How can a nanobody grip helices whose greasy side chains lie among charges of both signs? It must cover the grease without stranding a charge. That is the problem posed by this MafI family immunity protein from Mucilaginibacter myungsuensis.

Target: MSYVRNTKVVDDQIMRLLIAAEFLGVSGKEVDSFKEYLEYNETEIAFDFVVNRLYNNNIEISPDVYRLICNISGLLALSNSEYDFIRELIRDDNKIPEPVKLGITKLIGSLDQPRPTDMDL

Starting nanobody: QVQLQESGGGSVQAGGSLRLSCVASGSSIWRYTLDWYRQAPGKQRELVAGIDFTDDTNYGDFVKGRFTISRDNAKNTVYLQMDSLKPEDTAVYYCAALDVVNPNDEPDYWGHGTQVTVSS

Computed backbone of the complex, before any changes:
């Protein structure tokens, strides 16, 4: 059932984003509610809710978290511009406290490639 | 803020089976790495099995193949199925939870422990 395996890949990445969001300041109860949408196969809704919660609560993100959002958007075949607004929240990597950087890196893993392009958007 | 409680320990003869349970309260476990550790008298605590939030599992070399870790997020519970038990498996077994964003590698929360005794 190869379709089911593809669903697991994007669900795992959204779970990483949910954990990152909670670490960065989204409440655990909200994150649990967003996780529930994955259990009902409402994958795009879960992703939309967490990204908008980060934005509406003005929660700064790292470049690694932004790359994760872009990777998920690609997996969901969303337009390049749909979540461009989240770029406002990116904090420069050298301004992020080291414990936060280490926690995010541990959760997401190191990204070996250049940051995802924003396609001049 | 997570409390962990083990159960299911006891005495069994070599070759027997036991199933340990660890119930969590205070937080939903889907987000943690959940581990089982054991400590025999006079020995250091050692990792038996772990399961992360993607359900990826790992086992200590000496127990791989005989034990199976699993979890049920809806019941906020992690399990250790122990088969083909040997006298050297005699130990106190501890449930532990690790917050994956914590920069240190040691578990953040520990259970009370449950005794497993395997007689020959």
């Amino acid at each position: 059932m190869s379709y089911v395996r593809n669903t697991k890949v994007v669900d795992d990445q959204i779970m990483r984003l949910l954990i990152a969001a909670e670490f960065l300041g989204v409440s655990g109860k909200e994150v649990d509610s967003f996780k529930e949408y994955l259990e009902y196969n409402e994958t795009e809704i879960a992703f939309d809710f967490v990204v908008n919660r980060l934005y509406n609560n003005n929660i700064e993100i790292s470049p690694d978290v932004y790359r994760l959002i872009c990777n998920i958007s690609g997996l969901l075949a969303l337009s390049n511009s749909e979540y461009d607004f989240i770029r406002e929240l990116i904090r420069d990597d050298n301004k992020i406290p080291e414990p936060v950087k280490l926690g995010i890196t541990k959760l997401i893993g190191s990204l070996d490639q250049p940051r995802p392009t924003d396609m001049d958007l | 803020q997570v409390q962990l409680q083990e159960s299911g320990g006891g005495s069994v003869q070599a070759g027997g089976s036991l199933r340990l349970s660890c119930v969590a309260s205070g937080s939903s476990i889907w987000r943690y790495t959940l581990d089982w550790y054991r400590q025999a008298p006079g020995k250091q605590r050692e990792l038996v099995a772990g399961i992360d939030f993607t359900d990826d599992t790992n086992y200590g070399d000496f127990v791989k193949g005989r034990f199976t870790i699993s979890r049920d997020n809806a019941k906020n519970t992690v399990y250790l199925q122990m088969d083909s038990l040997k006298p050297e498996d005699t130990a106190v077994y501890y449930c532990a939870a690790l917050d994956v964003v914590n920069p240190n590698d040691e578990p953040d929360y520990w259970g009370h422990g449950t005794q497993v005794t395997v007689s020959s």

All structures and binding effects here are computed, not measured. Numbering is sequential along each chain. Changes are made to the nanobody, always on the parent, the best design so far.

## Trial 1

What does Phe53Leu/Leu98Gly do? Phe53 in CDR2 rests on target Met15, Arg16, Ile19 and Leu107, while Leu98 in CDR3 grazes target Lys106.

Prediction: The pair is expected to hurt greatly. No reliable pose emerges, perhaps because leucine covers less surface or glycine loosens CDR3.

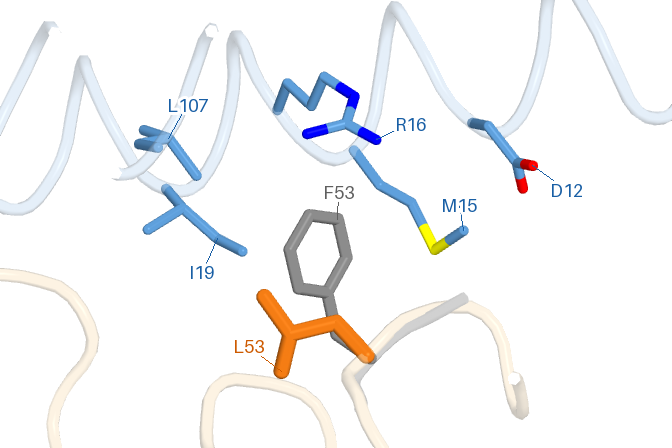
Phe53Leu on the parent's pose near target Met15, Arg16, Ile19 and Leu107, with the old side chain gray, the new orange and target residues blue. These views use one predicted model apiece and draw its polar contacts as dashes; the description keeps to bonds found in a majority of the models.

## Trial 2

How does Ser28Tyr/Thr54Asp fare? Ser28 in CDR1 hydrogen-bonds to target Asp32. Thr54 lies against target Asp12, its backbone bonding to target Lys8.

Prediction: This is a far poorer predicted binder, with no dependable placement. Tyrosine may be too bulky, or aspartate may repel target Asp12.

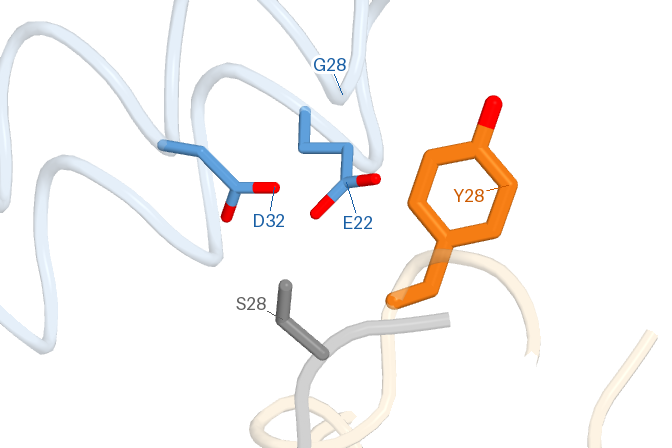
Ser28Tyr on the parent's pose, near target Gly28 and Asp32.

## Trial 3

What about Val100Ala/Pro103Val in CDR3? Val100 skims target Ile19, Gly103, Lys106 and Leu107; Pro103 has no lasting contact.

Prediction: The changes are expected to help and are kept. Ala100 settles on target Ile19 and Val103 on target Leu102, although nanobody Asn104 loses its backbone bond to target Lys106. Less bulk and no proline may let the loop fit closer.

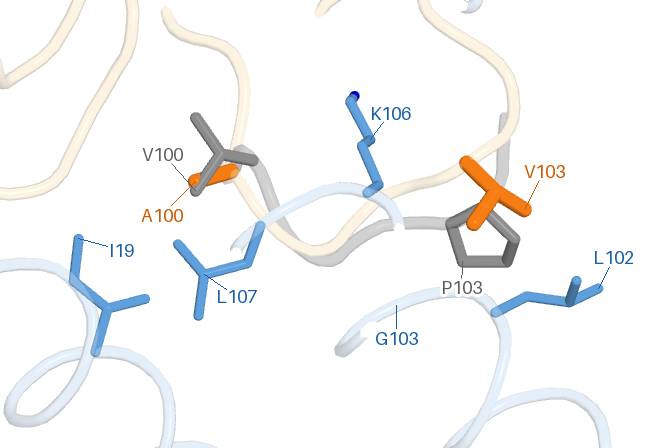
Val100Ala/Pro103Val near target Ile19 and Leu102, with the parent overlaid on the new pose.

## Trial 4

Does Thr33Asn/Asp99Arg matter? Thr33 in CDR1 makes no regular contact, and Asp99 only brushes target Lys106.

Prediction: A better predicted binder results and becomes the parent. Neither new residue holds the target, though nanobody Val103 now also reaches target Lys106. The benefit may be indirect.

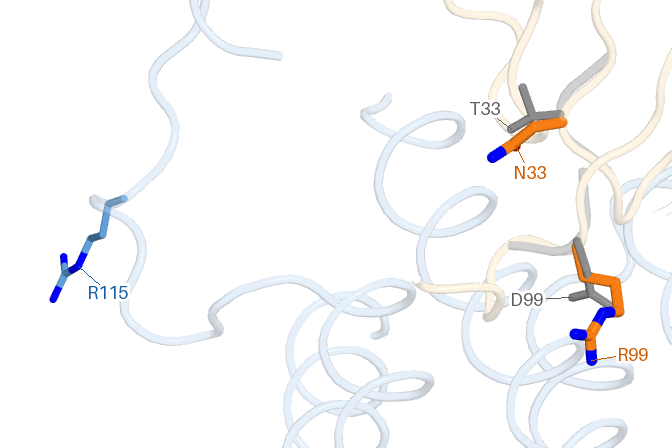
Thr33Asn/Asp99Arg with target Arg115.

## Trial 5

What follows from Trp30Glu/Leu98Tyr? Trp30 in CDR1 covers target Met15, Leu18, Ile19, Val31 and Lys35 and hydrogen-bonds to target Asp32. Leu98 grazes target Lys106.

Prediction: The pair is expected to hurt badly. The pose becomes uncertain, plausibly because a charge replaces a broad ring on a greasy patch, though Tyr98 may contribute.

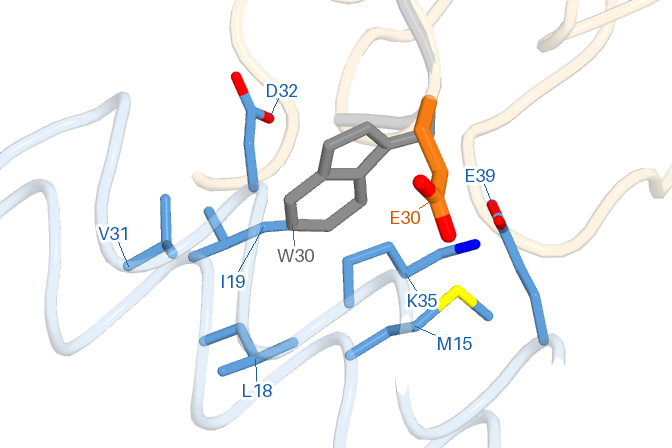
Trp30Glu on the parent's pose, near target Met15, Leu18, Ile19 and Val31.

## Trial 6

How about Arg31Asn/Phe53Tyr? Arg31 in CDR1 lies on target Ile19 and Glu22 and forms salt bridges with target Glu22 and Asp32. Phe53 covers the patch around target Met15.

Prediction: The variant is a much poorer predicted binder. The pose shifts: Asn31 keeps only target Ile19, and Tyr53 moves toward target Phe23, bonding to the backbone of target Gly103. That bond probably cannot repay the lost salt bridges.

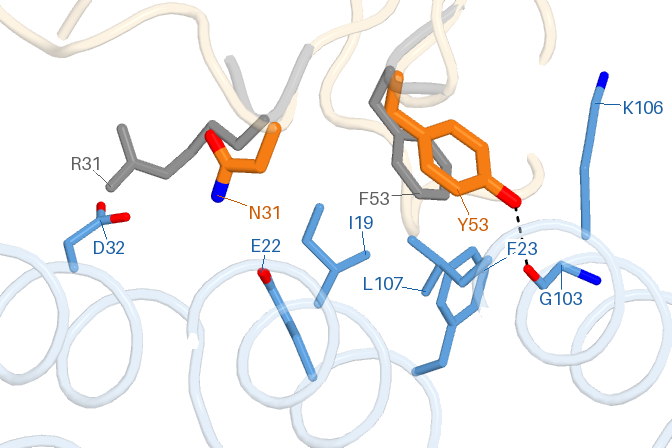
Arg31Asn/Phe53Tyr near target Glu22, Phe23, Asp32 and Gly103, with the parent overlaid on the new pose.

## Trial 7

What does Asn102Asp/Val103Ile bring? Asn102's backbone hydrogen-bonds to target Lys106, and Val103 sits against target Leu102 and Lys106.

Prediction: It is expected to hurt considerably. Asp102 retains the backbone bond, while Ile103 keeps only target Leu102. So small a difference leaves the large loss unexplained.

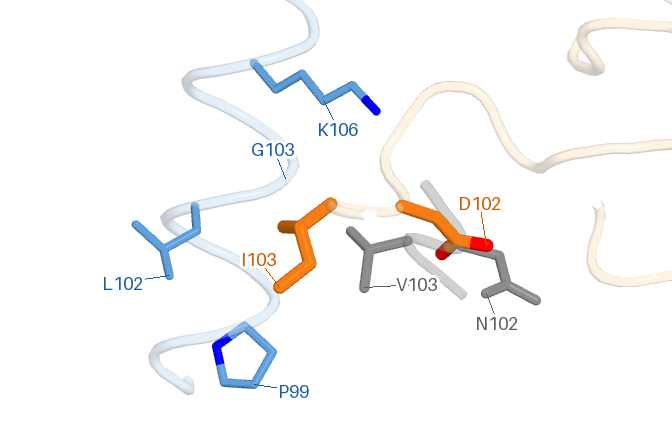
Asn102Asp/Val103Ile beside target Leu102 and Lys106.

## Trial 8

Where does Arg31Pro/Thr54Ile lead? Arg31 bridges target Glu22 and Asp32, and Thr54 meets target Lys8 and Asp12.

Prediction: It gives a far poorer predicted binder. The nanobody shifts, with Pro31 hardly reaching target Asp32 and Ile54 moving onto target Lys106 and Leu107. New salt bridges form elsewhere but apparently cannot replace the original anchors.

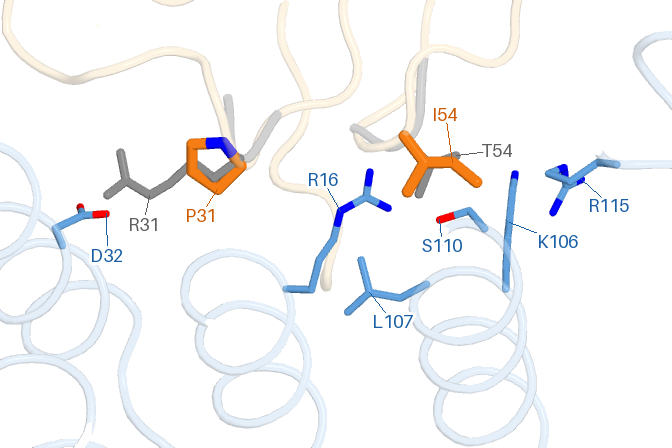
Arg31Pro/Thr54Ile near target Asp32, Lys106 and Leu107, with the parent overlaid on the new pose.

## Trial 9

What is the effect of Asp55Gly/Val101Pro? Asp55 in CDR2 has no stable contact; Val101 in CDR3 nestles against target Phe23, Gly103 and Leu107.

Prediction: The changes are expected to hurt sharply. Pro101 loses target Leu107 and nanobody Val103 loses target Lys106, although nanobody Arg99 pairs with target Glu22. Both changes alter backbone freedom and could reshape their loops.

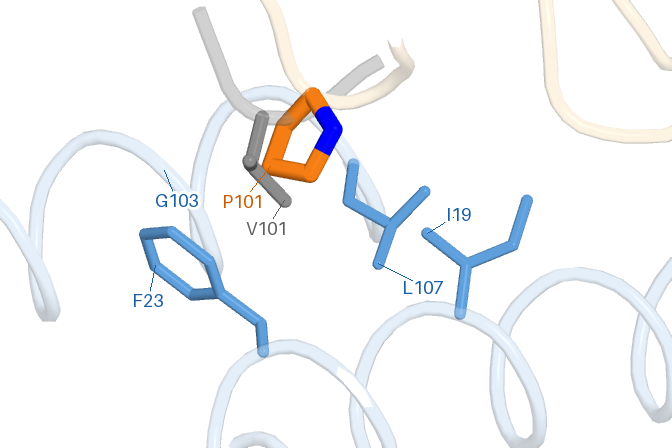
Val101Pro beside target Phe23, Gly103 and Leu107.

## Trial 10

What happens with Trp30Ile/Ala100Gly? Trp30 spans the patch from target Met15 to Lys35, and Ala100 touches target Ile19.

Prediction: This is a much poorer predicted binder, and it cannot be placed with confidence. Isoleucine is greasy but lacks tryptophan's breadth and hydrogen-bond donor, and glycine removes a methyl group. Either loss could matter.

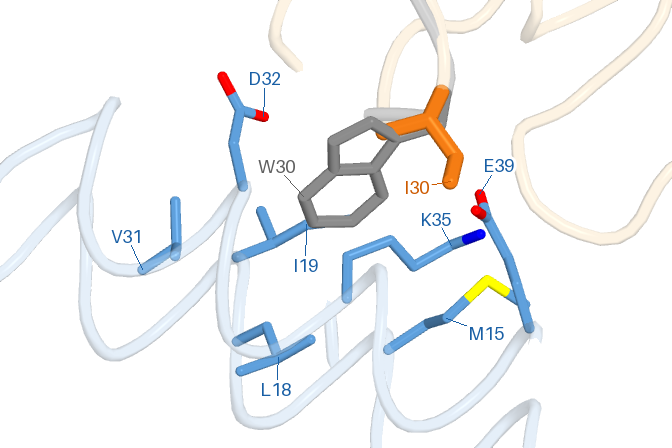
Trp30Ile on the parent's pose, near target Met15, Ile19, Asp32 and Lys35.

## Trial 11

How does Phe53Ser/Val101Leu turn out? Phe53 covers target Met15, Arg16 and Ile19, Val101 meets target Phe23 and Gly103, and both touch target Leu107.

Prediction: The pair is expected to hurt severely, leaving no trustworthy pose. Serine may leave a gap where the ring sat, and leucine may fit valine's space poorly.

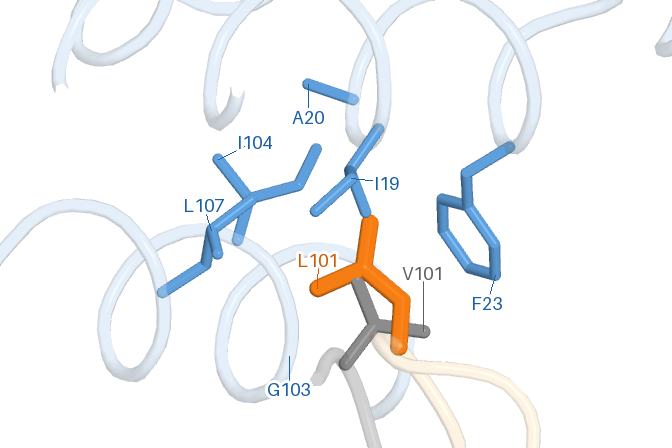
Val101Leu near target Phe23, Gly103 and Leu107.

## Trial 12

What comes of Asp52Thr/Leu98Ile? Asp52 in CDR2 has no consistent contact, and Leu98 just reaches target Lys106.

Prediction: The design is a better predicted binder and takes over as parent. Neither new residue steadily touches the target, so contacts offer no explanation. These beta-branched side chains might support the loops.

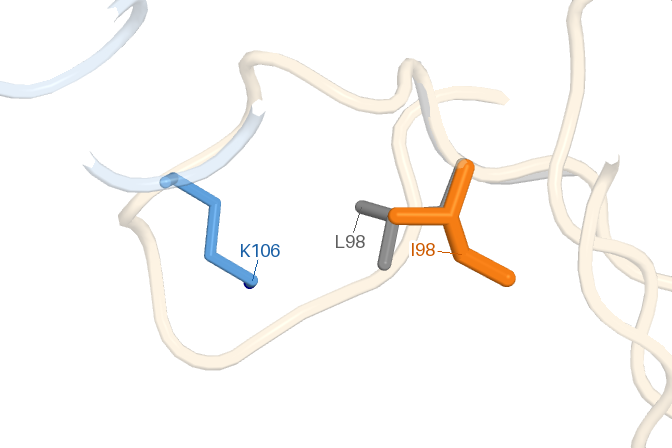
Leu98Ile with target Lys106.

## Trial 13

What does Ser28Thr/Arg31Gln do? Ser28 hydrogen-bonds to target Asp32, while Arg31 pairs with target Glu22 and Asp32.

Prediction: It is expected to hurt greatly. Thr28 keeps its bond and adds packing, but Gln31 trades the salt bridges for a hydrogen bond to target Glu22. The missing charge is the likelier cause.

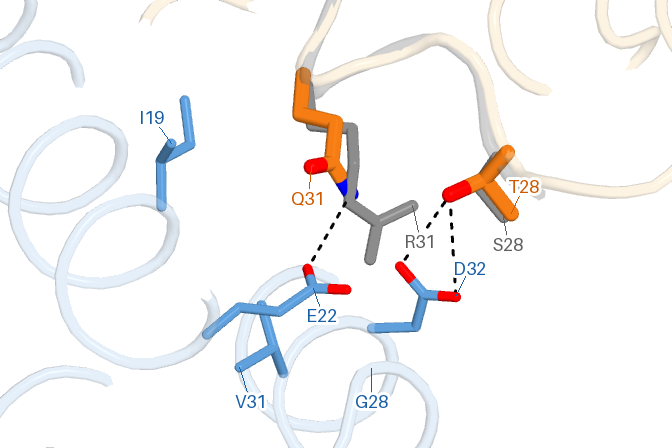
Ser28Thr/Arg31Gln beside target Glu22 and Asp32.

## Trial 14

And Arg31Lys/Val101Leu? Arg31 bridges target Glu22 and Asp32; Val101 contacts target Phe23, Gly103 and Leu107.

Prediction: A far poorer predicted binder emerges. Lys31 preserves the salt bridges, while Leu101 exchanges target Leu107 for target Ile104. Leucine may misfit, as suspected in trial 11, or arginine's shape may matter alongside its charge.

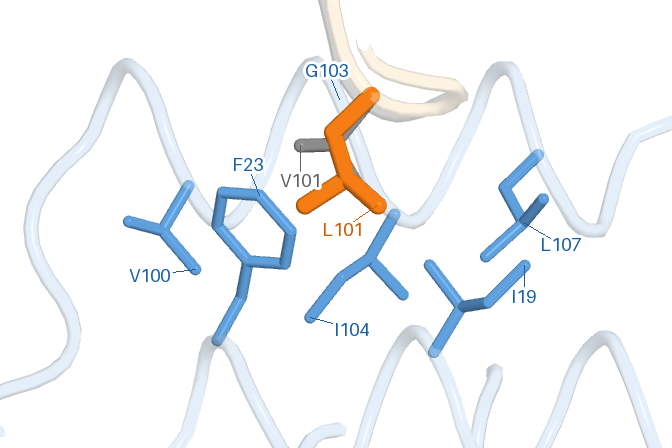
Val101Leu beside target Phe23, Ile104 and Leu107.

## Trial 15

How does Thr54Glu/Val103Gln compare? Thr54 meets target Lys8 and Asp12, and Val103 rests on target Leu102 and Lys106.

Prediction: The changes are expected to hurt substantially. Gln103 adds a bond to the backbone of target Leu102. Glu54 pairs with target Arg16 but loses target Lys8 and sits near the like-charged target Asp12. With aspartate and isoleucine also in poorer variants, position 54 may suit a small, neutral, polar residue.

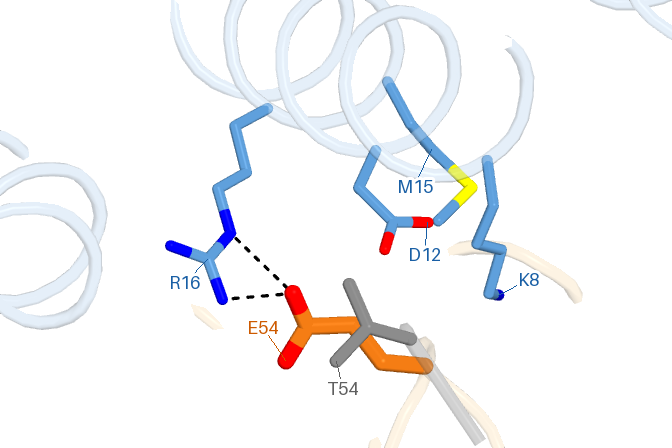
Thr54Glu near target Lys8, Asp12 and Arg16.

## Trial 16

What about Asn102Ile/Val103Ile? Asn102's backbone bonds to target Lys106, and Val103 leans on target Leu102 and Lys106.

Prediction: This is a poorer predicted binder. The bond disappears, both isoleucines only skim the target, and nanobody Arg31 and Val101 lose some packing. The loop may seat less well with the added bulk.

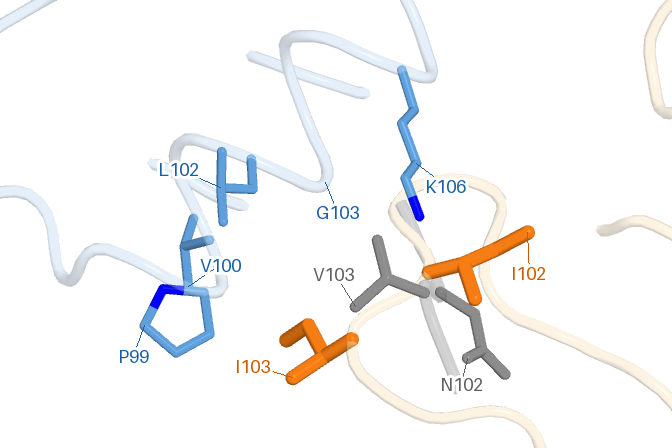
Asn102Ile/Val103Ile near target Pro99, Leu102, Gly103 and Lys106.

## What does this target want?

The best design comes from trial 12 and carries Thr33Asn/Asp52Thr/Leu98Ile/Asp99Arg/Val100Ala/Pro103Val. It is a far better predicted binder than the start, with a confidently modelled interface.

Final nanobody: QVQLQESGGGSVQAGGSLRLSCVASGSSIWRYNLDWYRQAPGKQRELVAGITFTDDTNYGDFVKGRFTISRDNAKNTVYLQMDSLKPEDTAVYYCAAIRAVNVNDEPDYWGHGTQVTVSS

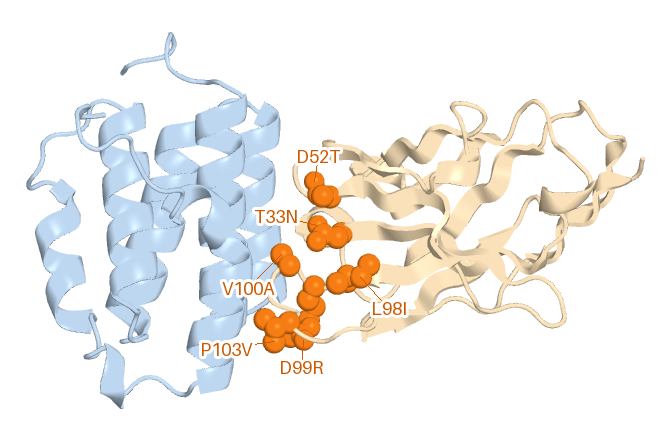
The final complex, with the target pale blue, the nanobody pale orange and changed side chains as orange spheres.

Because changes come in pairs, each position's preference is an inference. The predictions favor broad aromatic rings, nanobody Trp30 and Phe53, over the greasy surface around target Met15 and Ile19. They favor Arg31 between target Glu22 and Asp32, with small polar Ser28 and Thr54 at the edges. In CDR3 they favor compact nonpolar side chains: Ala100 on target Ile19, Val101 on target Phe23 and Leu107, and Val103 on target Leu102, with Asn102's backbone bonding to target Lys106.

The predictions argue against shrinking the aromatic rings, replacing Arg31, placing an acid beside target Asp12, or enlarging Val101 or Val103. The modelled gains all come from changing residues that had little or no contact, while leaving the established anchors intact.